Student: The target is Methyltransferase type 11, with this sequence: MTKPLYDAHYQEQHYFGNPYHGLVAFFEAYEPKGHVLDLGCGQGRDSLSLGRLRYTVTGVDVSTVGLDQMNQAARDEQLNVTGKLGDVYTYPVAAEYDIVLLDSMLHFYKKDVENETKFVQRIASELKNSGVLAIFMMQGEKRETYLKRVLDEMEFEWEVLADRYTDYPEFNTRYHMYIVKKDS

The starting minibinder is: GEKKELLKQLAEVTAKFVKLVKKYKKARKKDDEELMKKLRKEIIATQLKFYQLVYQVEEIEDDDDDDEEDVEIVNELIKDVEDAIASLDDDDD

The two are predicted to dock like this:
């Protein structure tokens, strides 16, 4: 007798909203269904959604509670989704990762600009050629322009796959989705 | 002016967020699943409002005389939110 209570905990811990409509639409259409590194995956809203779209997903977070929830949901749905405990800011982008997802990992508050810039630059540098970097951030023209400048000033060429807005369901909030492919 | 009003709203939203997290932790300790679900929804909504207010405050141009004090206030409120979030993982009751 182990599991109605257990299941109720997972239902409760999955409530951080539905994935952005634009995220689902983009990745549903995108091919190939590669290996996604979801940095800051929390309890797996995005990771589980991508797993349902047939991606292989590695999620990284410091929250043991969130990771346990995501891993249990992945097992229950038989998804290729695995949550790993790790420091998002130092976790390496190994060659196995075709896509790196940064959802709500960049805020660019004045106090955080330097550290988050270095973080994005490290991810972009470690991303393999033809790798994809997908960034979701709350709408803000100055931050969007700054992010694009950070990436454009690096020594890499980028193919822009998406530069548009998407809704965060239930919360009447728009997020910028910026998805780029490393050409060199 | 406008920046002072936004800072007031930011402080109010921060206090609300911290209270919601405390209520959530109490609900979690009691295994009150319906209350946890409601509180998580309110926490997300409040967190999004917090982000919007920080961005609005920080996007106001530097024609305000007390910019450095305002920066410190904003940074303290950000820290309060970050500390509350961190308390969800390892904090005991």
């Amino acid at each position: 007798m182990t599991k109605p209570l257990y299941d109720a905990h997972y239902q409760e811990q999955h409530y951080f909203g539905n994935p952005y409509h634009g995220l689902v639409a983009f990745f549903e259409a995108y091919e190939p269904k590669g290996h996604v590194l979801d940095l800051g995956c929390g309890q797996g809203r995005d990771s589980l959604s991508l797993g349902r779209l047939r991606y292989t997903v590695t999620g990284v977070d410091v929250s043991t509670v969130g990771l346990d929830q995501m891993n249990q949901a992945a097992r229950d749905e038989q998804l290729n989704v695995t949550g790993k405990l790790g420091d998002v800011y130092t976790y390496p982008v190994a060659a196995e990762y075709d896509i790196v997802l940064l959802d709500s990992m960049l805020h660019f508050y004045k106090k955080d600009v330097e550290n988050e810039t270095k973080f994005v630059q490290r991810i972009a540098s470690e991303l393999k050629n033809s790798g994809v970097l997908a960034i979701f951030m709350m709408q803000g023209e100055k931050r969007e322009t700054y992010l694009k400048r950070v990436l454009d000033e690096m020594e890499f060429e980028w193919e822009v796959l998406a530069d548009r807005y998407t809704d965060y369901p239930e919360f009447n909030t728009r997020y910028h989705m910026y998805i780029v492919k490393k050409d060199s | 002016g406008e920046k002072k009003e936004l800072l007031k709203q930011l402080a109010e939203v921060t206090a609300k967020f911290v209270k919601l997290v405390k209520k959530y932790k109490k609900a979690r300790k009691k295994d009150d699943e319906e209350l946890m679900k409601k509180l998580r929804k309110e926490i997300i909504a409040t967190q999004l409002k917090f982000y919007q207010l920080v961005y609005q405050v920080e996007e106001i141009e530097d024609d305000d005389d007390d910019d450095e004090e305002d920066v410190e206030i904003v940074n303290e409120l950000i820290k309060d939110v970050e500390d509350a979030i961190a308390s969800l993982d390892d904090d005991d009751d």

All structures and effects on binding here are computed, not measured.

The first step makes the changes K41L and E58Y in the binder. K41 lies against the target's Y15 and F171, while E58 touches Y109 and K110 and hydrogen-bonds to the K110 backbone. What happens?

Tutor: The predicted effect is strongly negative, and no reliable binding arrangement emerges. Tyrosine may be unable to replace glutamate's backbone bond, but either change could be responsible. The starting design remains our template, the best design so far.

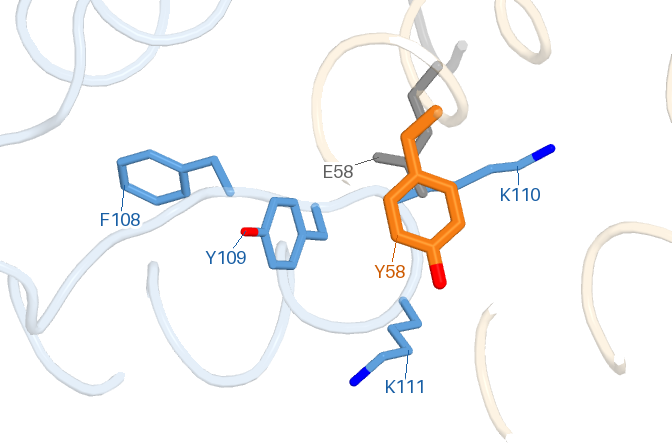
E58Y near the target's Y109 and K110, with the old side chain gray, the new one orange and target residues blue. Throughout, dashed lines are the polar contacts of just the one model drawn; only those that persist from model to model count as bonds in the text.

Student: What about M36V with I78L? M36 touches the target's E12, and I78 rests on its Y109 and K111.

Tutor: The pair is expected to hurt. L78 keeps the same partners, but V36 loses E12, perhaps because valine is shorter. The binder's Y55 also loses a hydrogen bond to the target's H107.

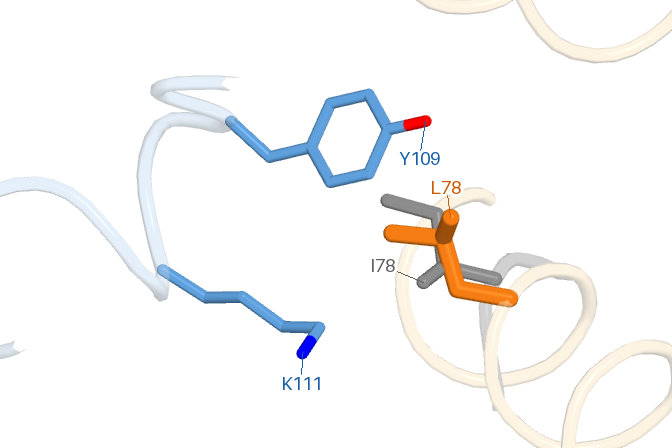
I78L beside the target's Y109 and K111.

Student: Next come L48V and F50Y. L48 sits among the target's M138, Y168, F171 and Y175, while F50 only grazes its Y109.

Tutor: The modelled interface deteriorates sharply, and the binder shifts. Y50 remains marginal, and V48 reaches only the target's T173. Valine is probably too short to fill that hydrophobic patch.

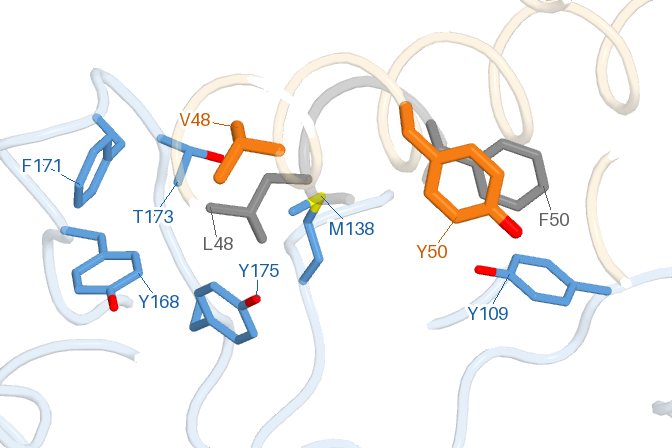
L48V and F50Y with the target's Y109, M138, F171 and T173.

Student: And M36L, Y55R and I78H? M36 meets the target's E12, and I78 its Y109 and K111. Y55 hydrogen-bonds to the target's H107, at both side chain and backbone, and lies against Y109, M138 and R143.

Tutor: These are predicted to weaken binding greatly, leaving the binder without a dependable placement. R55 would trade an aromatic ring for a positive charge near the target's R143, a plausible cause, though the other changes may contribute.

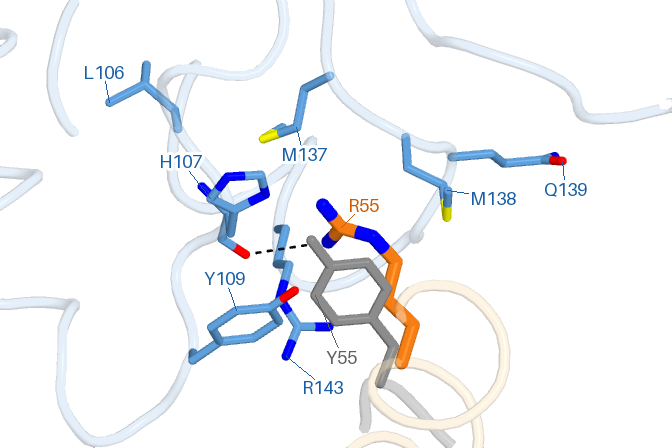
Y55R near the target's H107, M138 and R143.

Student: Suppose we combine R40L, K41I and E58P. R40 hydrogen-bonds to the target's E12 backbone and touches Y15 and F16. K41 contacts the target's Y15 and F171, and E58 its Y109 and K110.

Tutor: That is expected to hurt badly, and the prediction settles on no convincing complex. Leucine cannot make arginine's hydrogen bond, and proline may disrupt the second helix, which carries most of the interface.

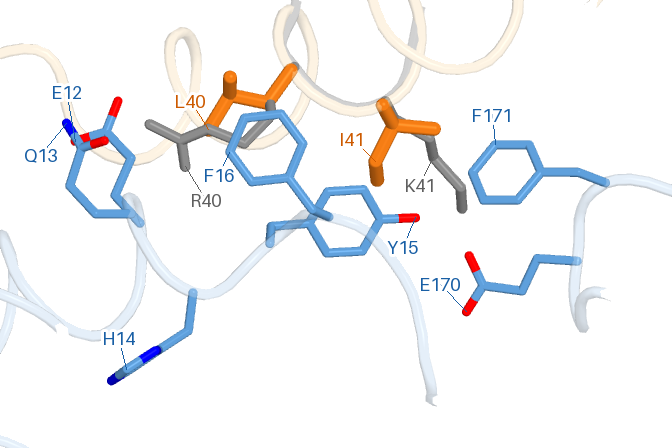
R40L and K41I overlaid on the template's pose, near the target's E12, Y15 and F171.

Student: How do A45F and E59L fare? A45 touches the target's F171, and E59 forms a salt bridge with its R143.

Tutor: The predicted effect is very negative, with no trustworthy pose to inspect. Phenylalanine may crowd a spot that suits alanine, and leucine cannot pair with a charge.

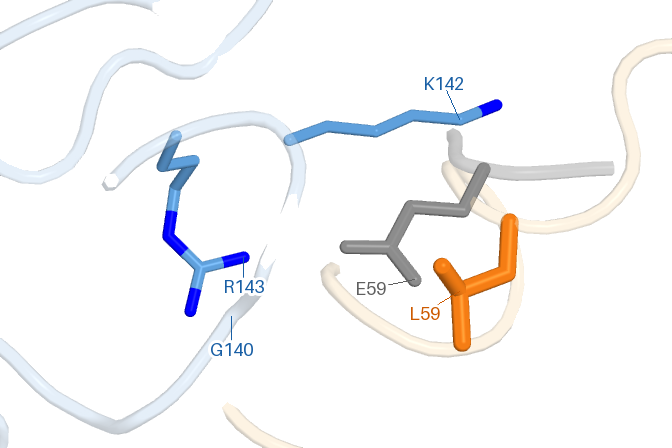
E59L overlaid on the template's pose, near the target's K142 and R143.

Student: Now take L48I, F50Q and Y55F. L48 fills the target's patch around M138 and F171, F50 brushes its Y109, and Y55 hydrogen-bonds to its H107.

Tutor: The modelled interface deteriorates. I48 keeps most of the patch, exchanging Y175 for T173, and Q50 stays peripheral. F55 packs as tyrosine did but cannot hydrogen-bond, and E59's bridge to the target's R143 disappears. A polar group on the ring at 55 may therefore matter.

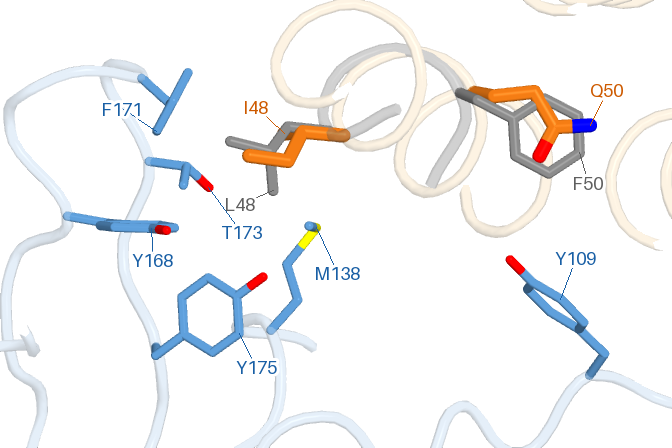
L48I and F50Q with the target's Y109, M138, T173 and Y175.

Student: What of D31T, R40F and F50L? D31 sits in a loop with no lasting target contact, R40 bonds to the target's E12 backbone, and F50 skims its Y109.

Tutor: Binding is predicted to weaken substantially. T31 and L50 make no stable contact, while F40 lies against the target's L5, H9, Y15 and F16. The binder shifts, and Y55 leaves the target's H107 for the backbone of E141 and K142. The new contacts apparently don't compensate.

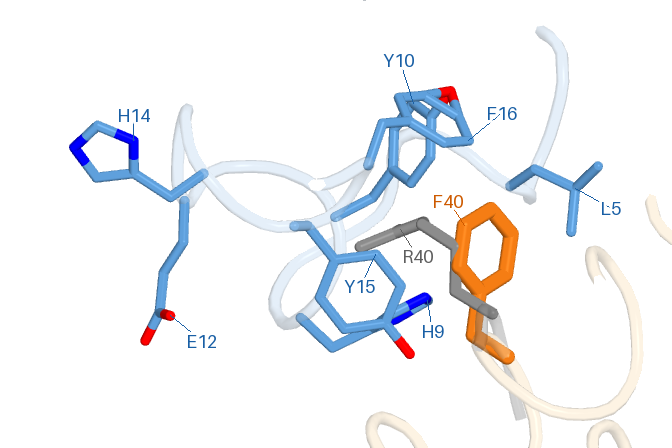
R40F among the target's L5, H9, Y15 and F16.

Student: Then there are Q52M and E82R. Q52 touches the target's M138. E82 forms a salt bridge with the target's K111 but sits near its negative D112.

Tutor: The predicted effect is about neutral, so the template stays. M52 still touches M138. In a shifted pose, R82 pairs with the target's D7 and D112 and touches Y10, but sits near the positive K111. With both charges nearby, gains and losses may cancel.

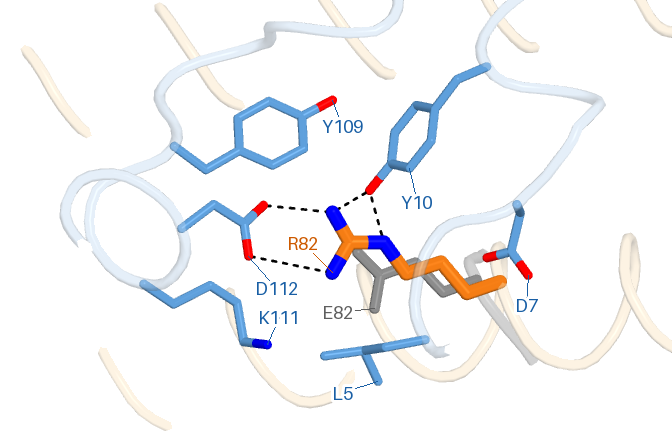
E82R near the target's D7, K111 and D112.

Student: What follows from K37Q, L48R and Y51L? K37 hardly reaches the target's Y15, L48 occupies its hydrophobic patch, and Y51 rests on its H107 and M138.

Tutor: They are expected to hurt considerably. Q37 has no lasting contact, and L51 adds the target's Y109. R48 hydrogen-bonds to the target's Y175, but loses F171 and approaches its R45. A positive charge probably suits this greasy site poorly.

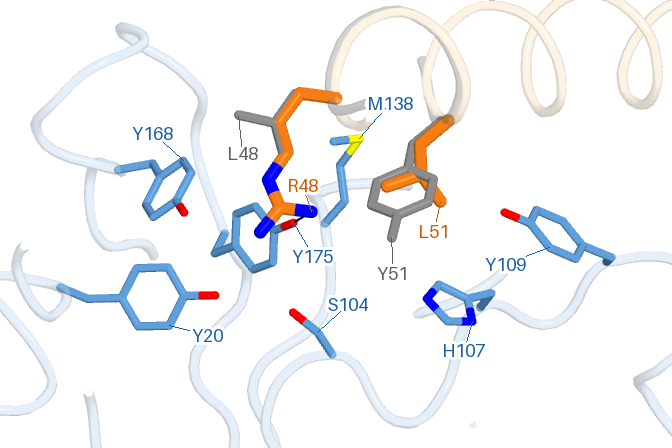
L48R and Y51L with the target's H107, M138 and Y175.

Student: And M36Q with I78M? M36 leans on the target's E12, and I78 on its Y109 and K111.

Tutor: The pair is predicted to weaken binding. M78 retains its partners, but Q36 loses E12. The binder shifts, taking Y51 and Y55 away from the target's H107. That loss may explain the result, though which change drives it is unclear.

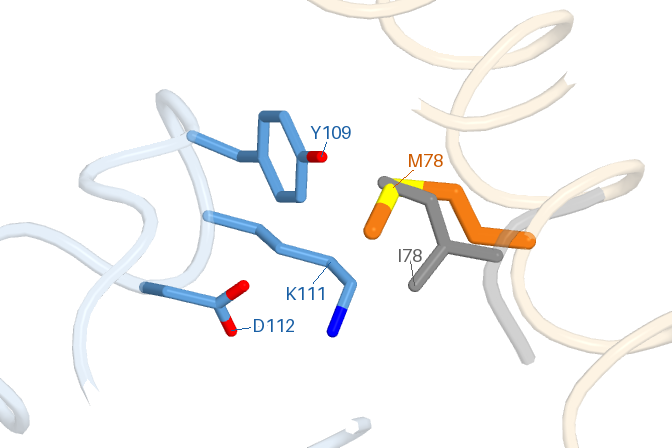
I78M beside the target's Y109 and K111.

Student: Consider Y55W and E59D. Y55 bonds to the target's H107 and lies against its Y109, M138 and R143, while E59 pairs with that R143.

Tutor: The modelled interface improves, and both changes enter the template. W55 keeps the packing and the H107 backbone bond, gives up the side-chain bond, and also reaches the target's G140. D59 preserves the salt bridge, and E58 gains a hydrogen bond to the target's K110 through its own backbone. Tryptophan's broader ring may cover the site better while still donating a hydrogen bond, but the credit belongs to the pair.

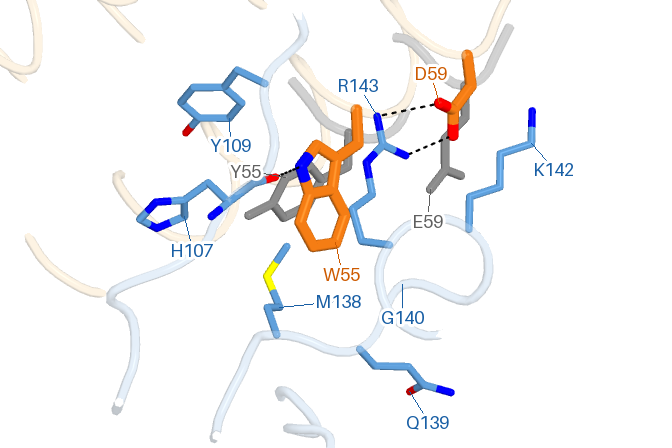
Y55W and E59D near the target's H107, G140 and R143.

Student: From that template, what do E33Q and E82A do? E33 now has no persistent contact, and E82 still sits by the target's K111 and D112.

Tutor: Predicted binding is essentially unchanged, so neither is kept. The pose shifts, Q33 hydrogen-bonds to the target's Y15, and A82 loses contact. Removing glutamate sheds both an attraction and a repulsion, which may balance.

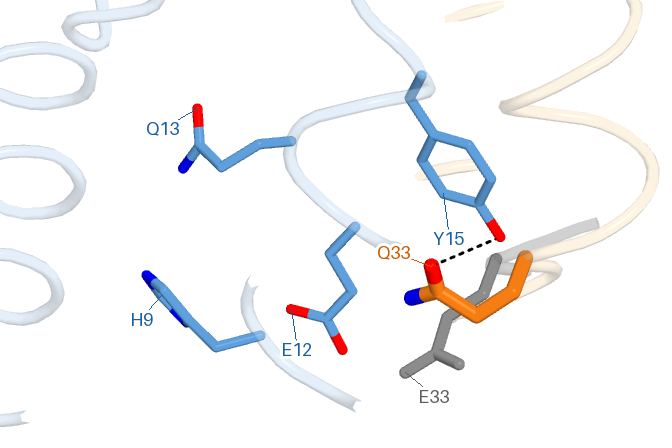
E33Q near the target's E12 and Y15.

Student: Next are Q52Y and W55E. Q52 touches the target's M138, and W55 spans its H107, Y109, M138, G140 and R143.

Tutor: Here the predicted effect is heavily negative. The binder moves, Y52 loses contact, and E55 only skirts the target from G140 to R143. D59's salt bridge goes too. Even near positive residues, an acid seems a poor substitute for a large ring.

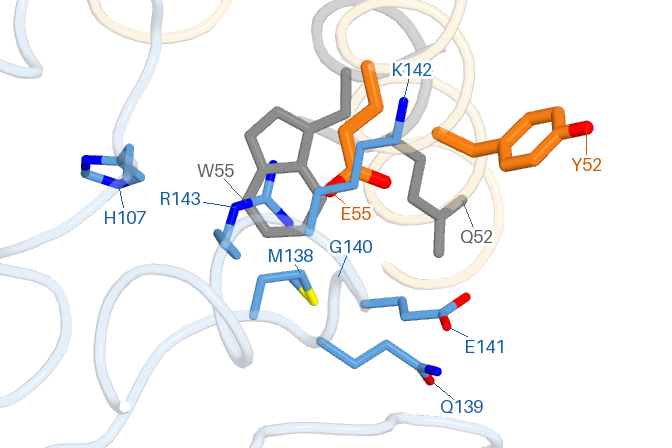
W55E and Q52Y near the target's H107, M138 and R143.

Student: What about E58N, N75H and I78T? E58 hydrogen-bonds to the target's K110, N75 touches its K111, and I78 covers its Y109 and K111.

Tutor: These are expected to hurt severely, and no credible complex is found. Asparagine lacks glutamate's reach and charge, and threonine offers less hydrophobic surface. Either could matter, as could H75.

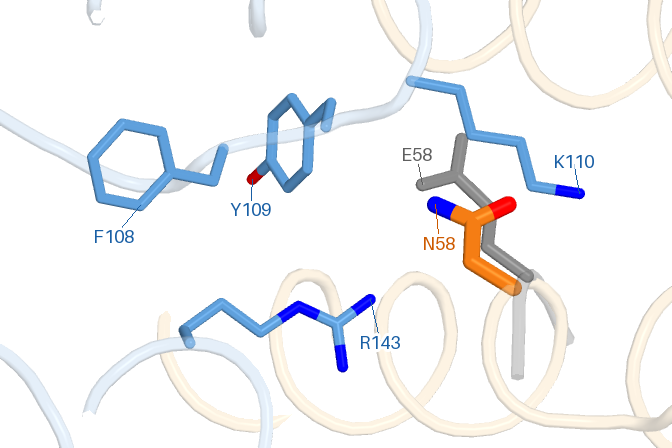
E58N overlaid on the template's pose, near the target's Y109 and K110.

Student: Suppose we make I44L, D59T and E82A. I44 rests on the target's Y168 and F171, D59 pairs with its R143, and E82 with its K111.

Tutor: Binding is predicted to weaken drastically, with the binder's placement uncertain. E82A appeared in a neutral step, so suspicion falls more on losing the acid at 59 or reshaping 44.

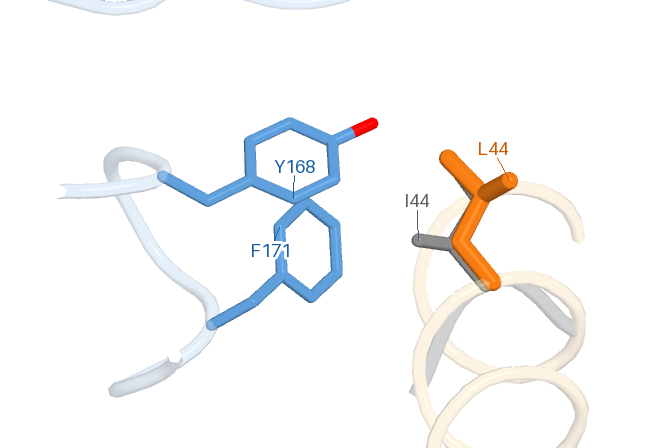
I44L overlaid on the template's pose, beside the target's Y168 and F171.

Student: And L48F, E58D and I78L? L48 now contacts the target's Y168, F171, T173 and Y175. E58 meets the target's Y109 and K110, and I78 its Y109 and K111.

Tutor: The modelled interface deteriorates greatly, and the binder adopts a different pose. F48 touches only the target's M138 and T173, and L78 moves to its Y6 and Y10. D58 keeps its K110 bonds and adds a salt bridge to K111. Phenylalanine may be too bulky for leucine's place, though it isn't tested alone.

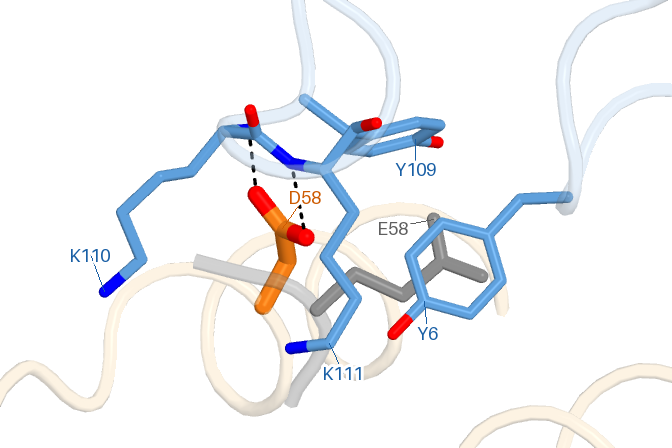
E58D with the old binder overlaid on the new pose, near the target's Y6, K110 and K111.

Student: How about E33V, I44T and Y51T? E33 has no regular partner, and I44 lies on the target's Y168 and F171. Y51 touches the target's M138 and now hydrogen-bonds to its H107.

Tutor: The combination is predicted to strengthen binding and becomes the template. V33 touches the target's E12, and T44 keeps isoleucine's partners. T51 trades H107 for a hydrogen bond to the target's Y109, and the binder's F50 now settles against that tyrosine too. A smaller residue at 51 may allow a snugger fit, but the contributions can't be separated.

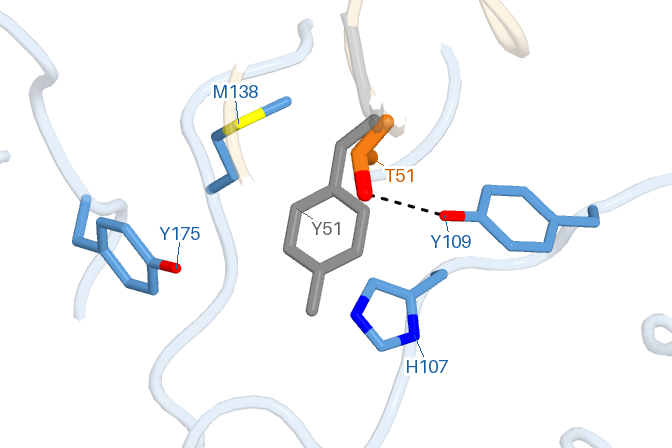
Y51T among the target's H107, Y109 and M138.

Student: Which design is best overall?

Tutor: That one, carrying E33V, I44T, Y51T, Y55W and E59D. Its interface is confidently predicted, and its sequence is: GEKKELLKQLAEVTAKFVKLVKKYKKARKKDDVELMKKLRKEITATQLKFTQLVWQVEDIEDDDDDDEEDVEIVNELIKDVEDAIASLDDDDD

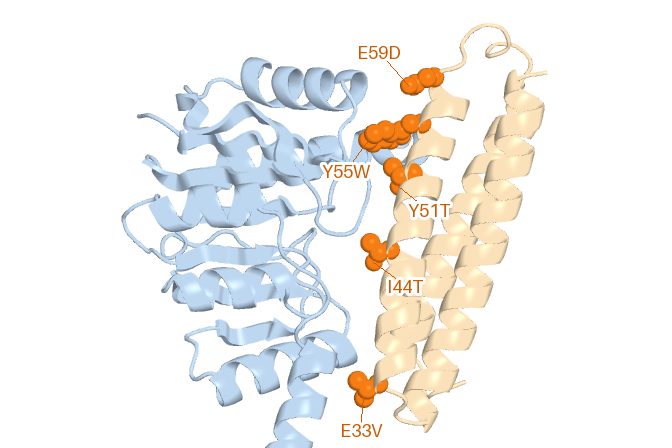
The final complex, target pale blue and binder pale orange, with side chains that differ from the start as orange spheres.

Student: So what does this target want from a binder?

Tutor: The predictions favor an intact second helix with leucine at 48, filling the target's M138, Y168, F171 and Y175 patch, beside a beta-branched residue at 44 and alanine at 45. At 55 they favor a large ring that can hydrogen-bond to the target's H107 backbone. Around the target's Y109, they favor F50, V54, I78 and a small hydroxyl-bearing residue at 51.

Acids suit the positive edge, with glutamate at 58 for the target's K110 and aspartate at 59 for its K142 and R143. Position 82 looks tolerant.

Since changes always come in groups, the warnings are inferences: avoid shrinking, enlarging or charging 48, putting a charge at 55, replacing E58, or removing the acid at 59. Be wary, too, of replacing M36 or R40, and of changes that pull residue 55 away from the target's H107.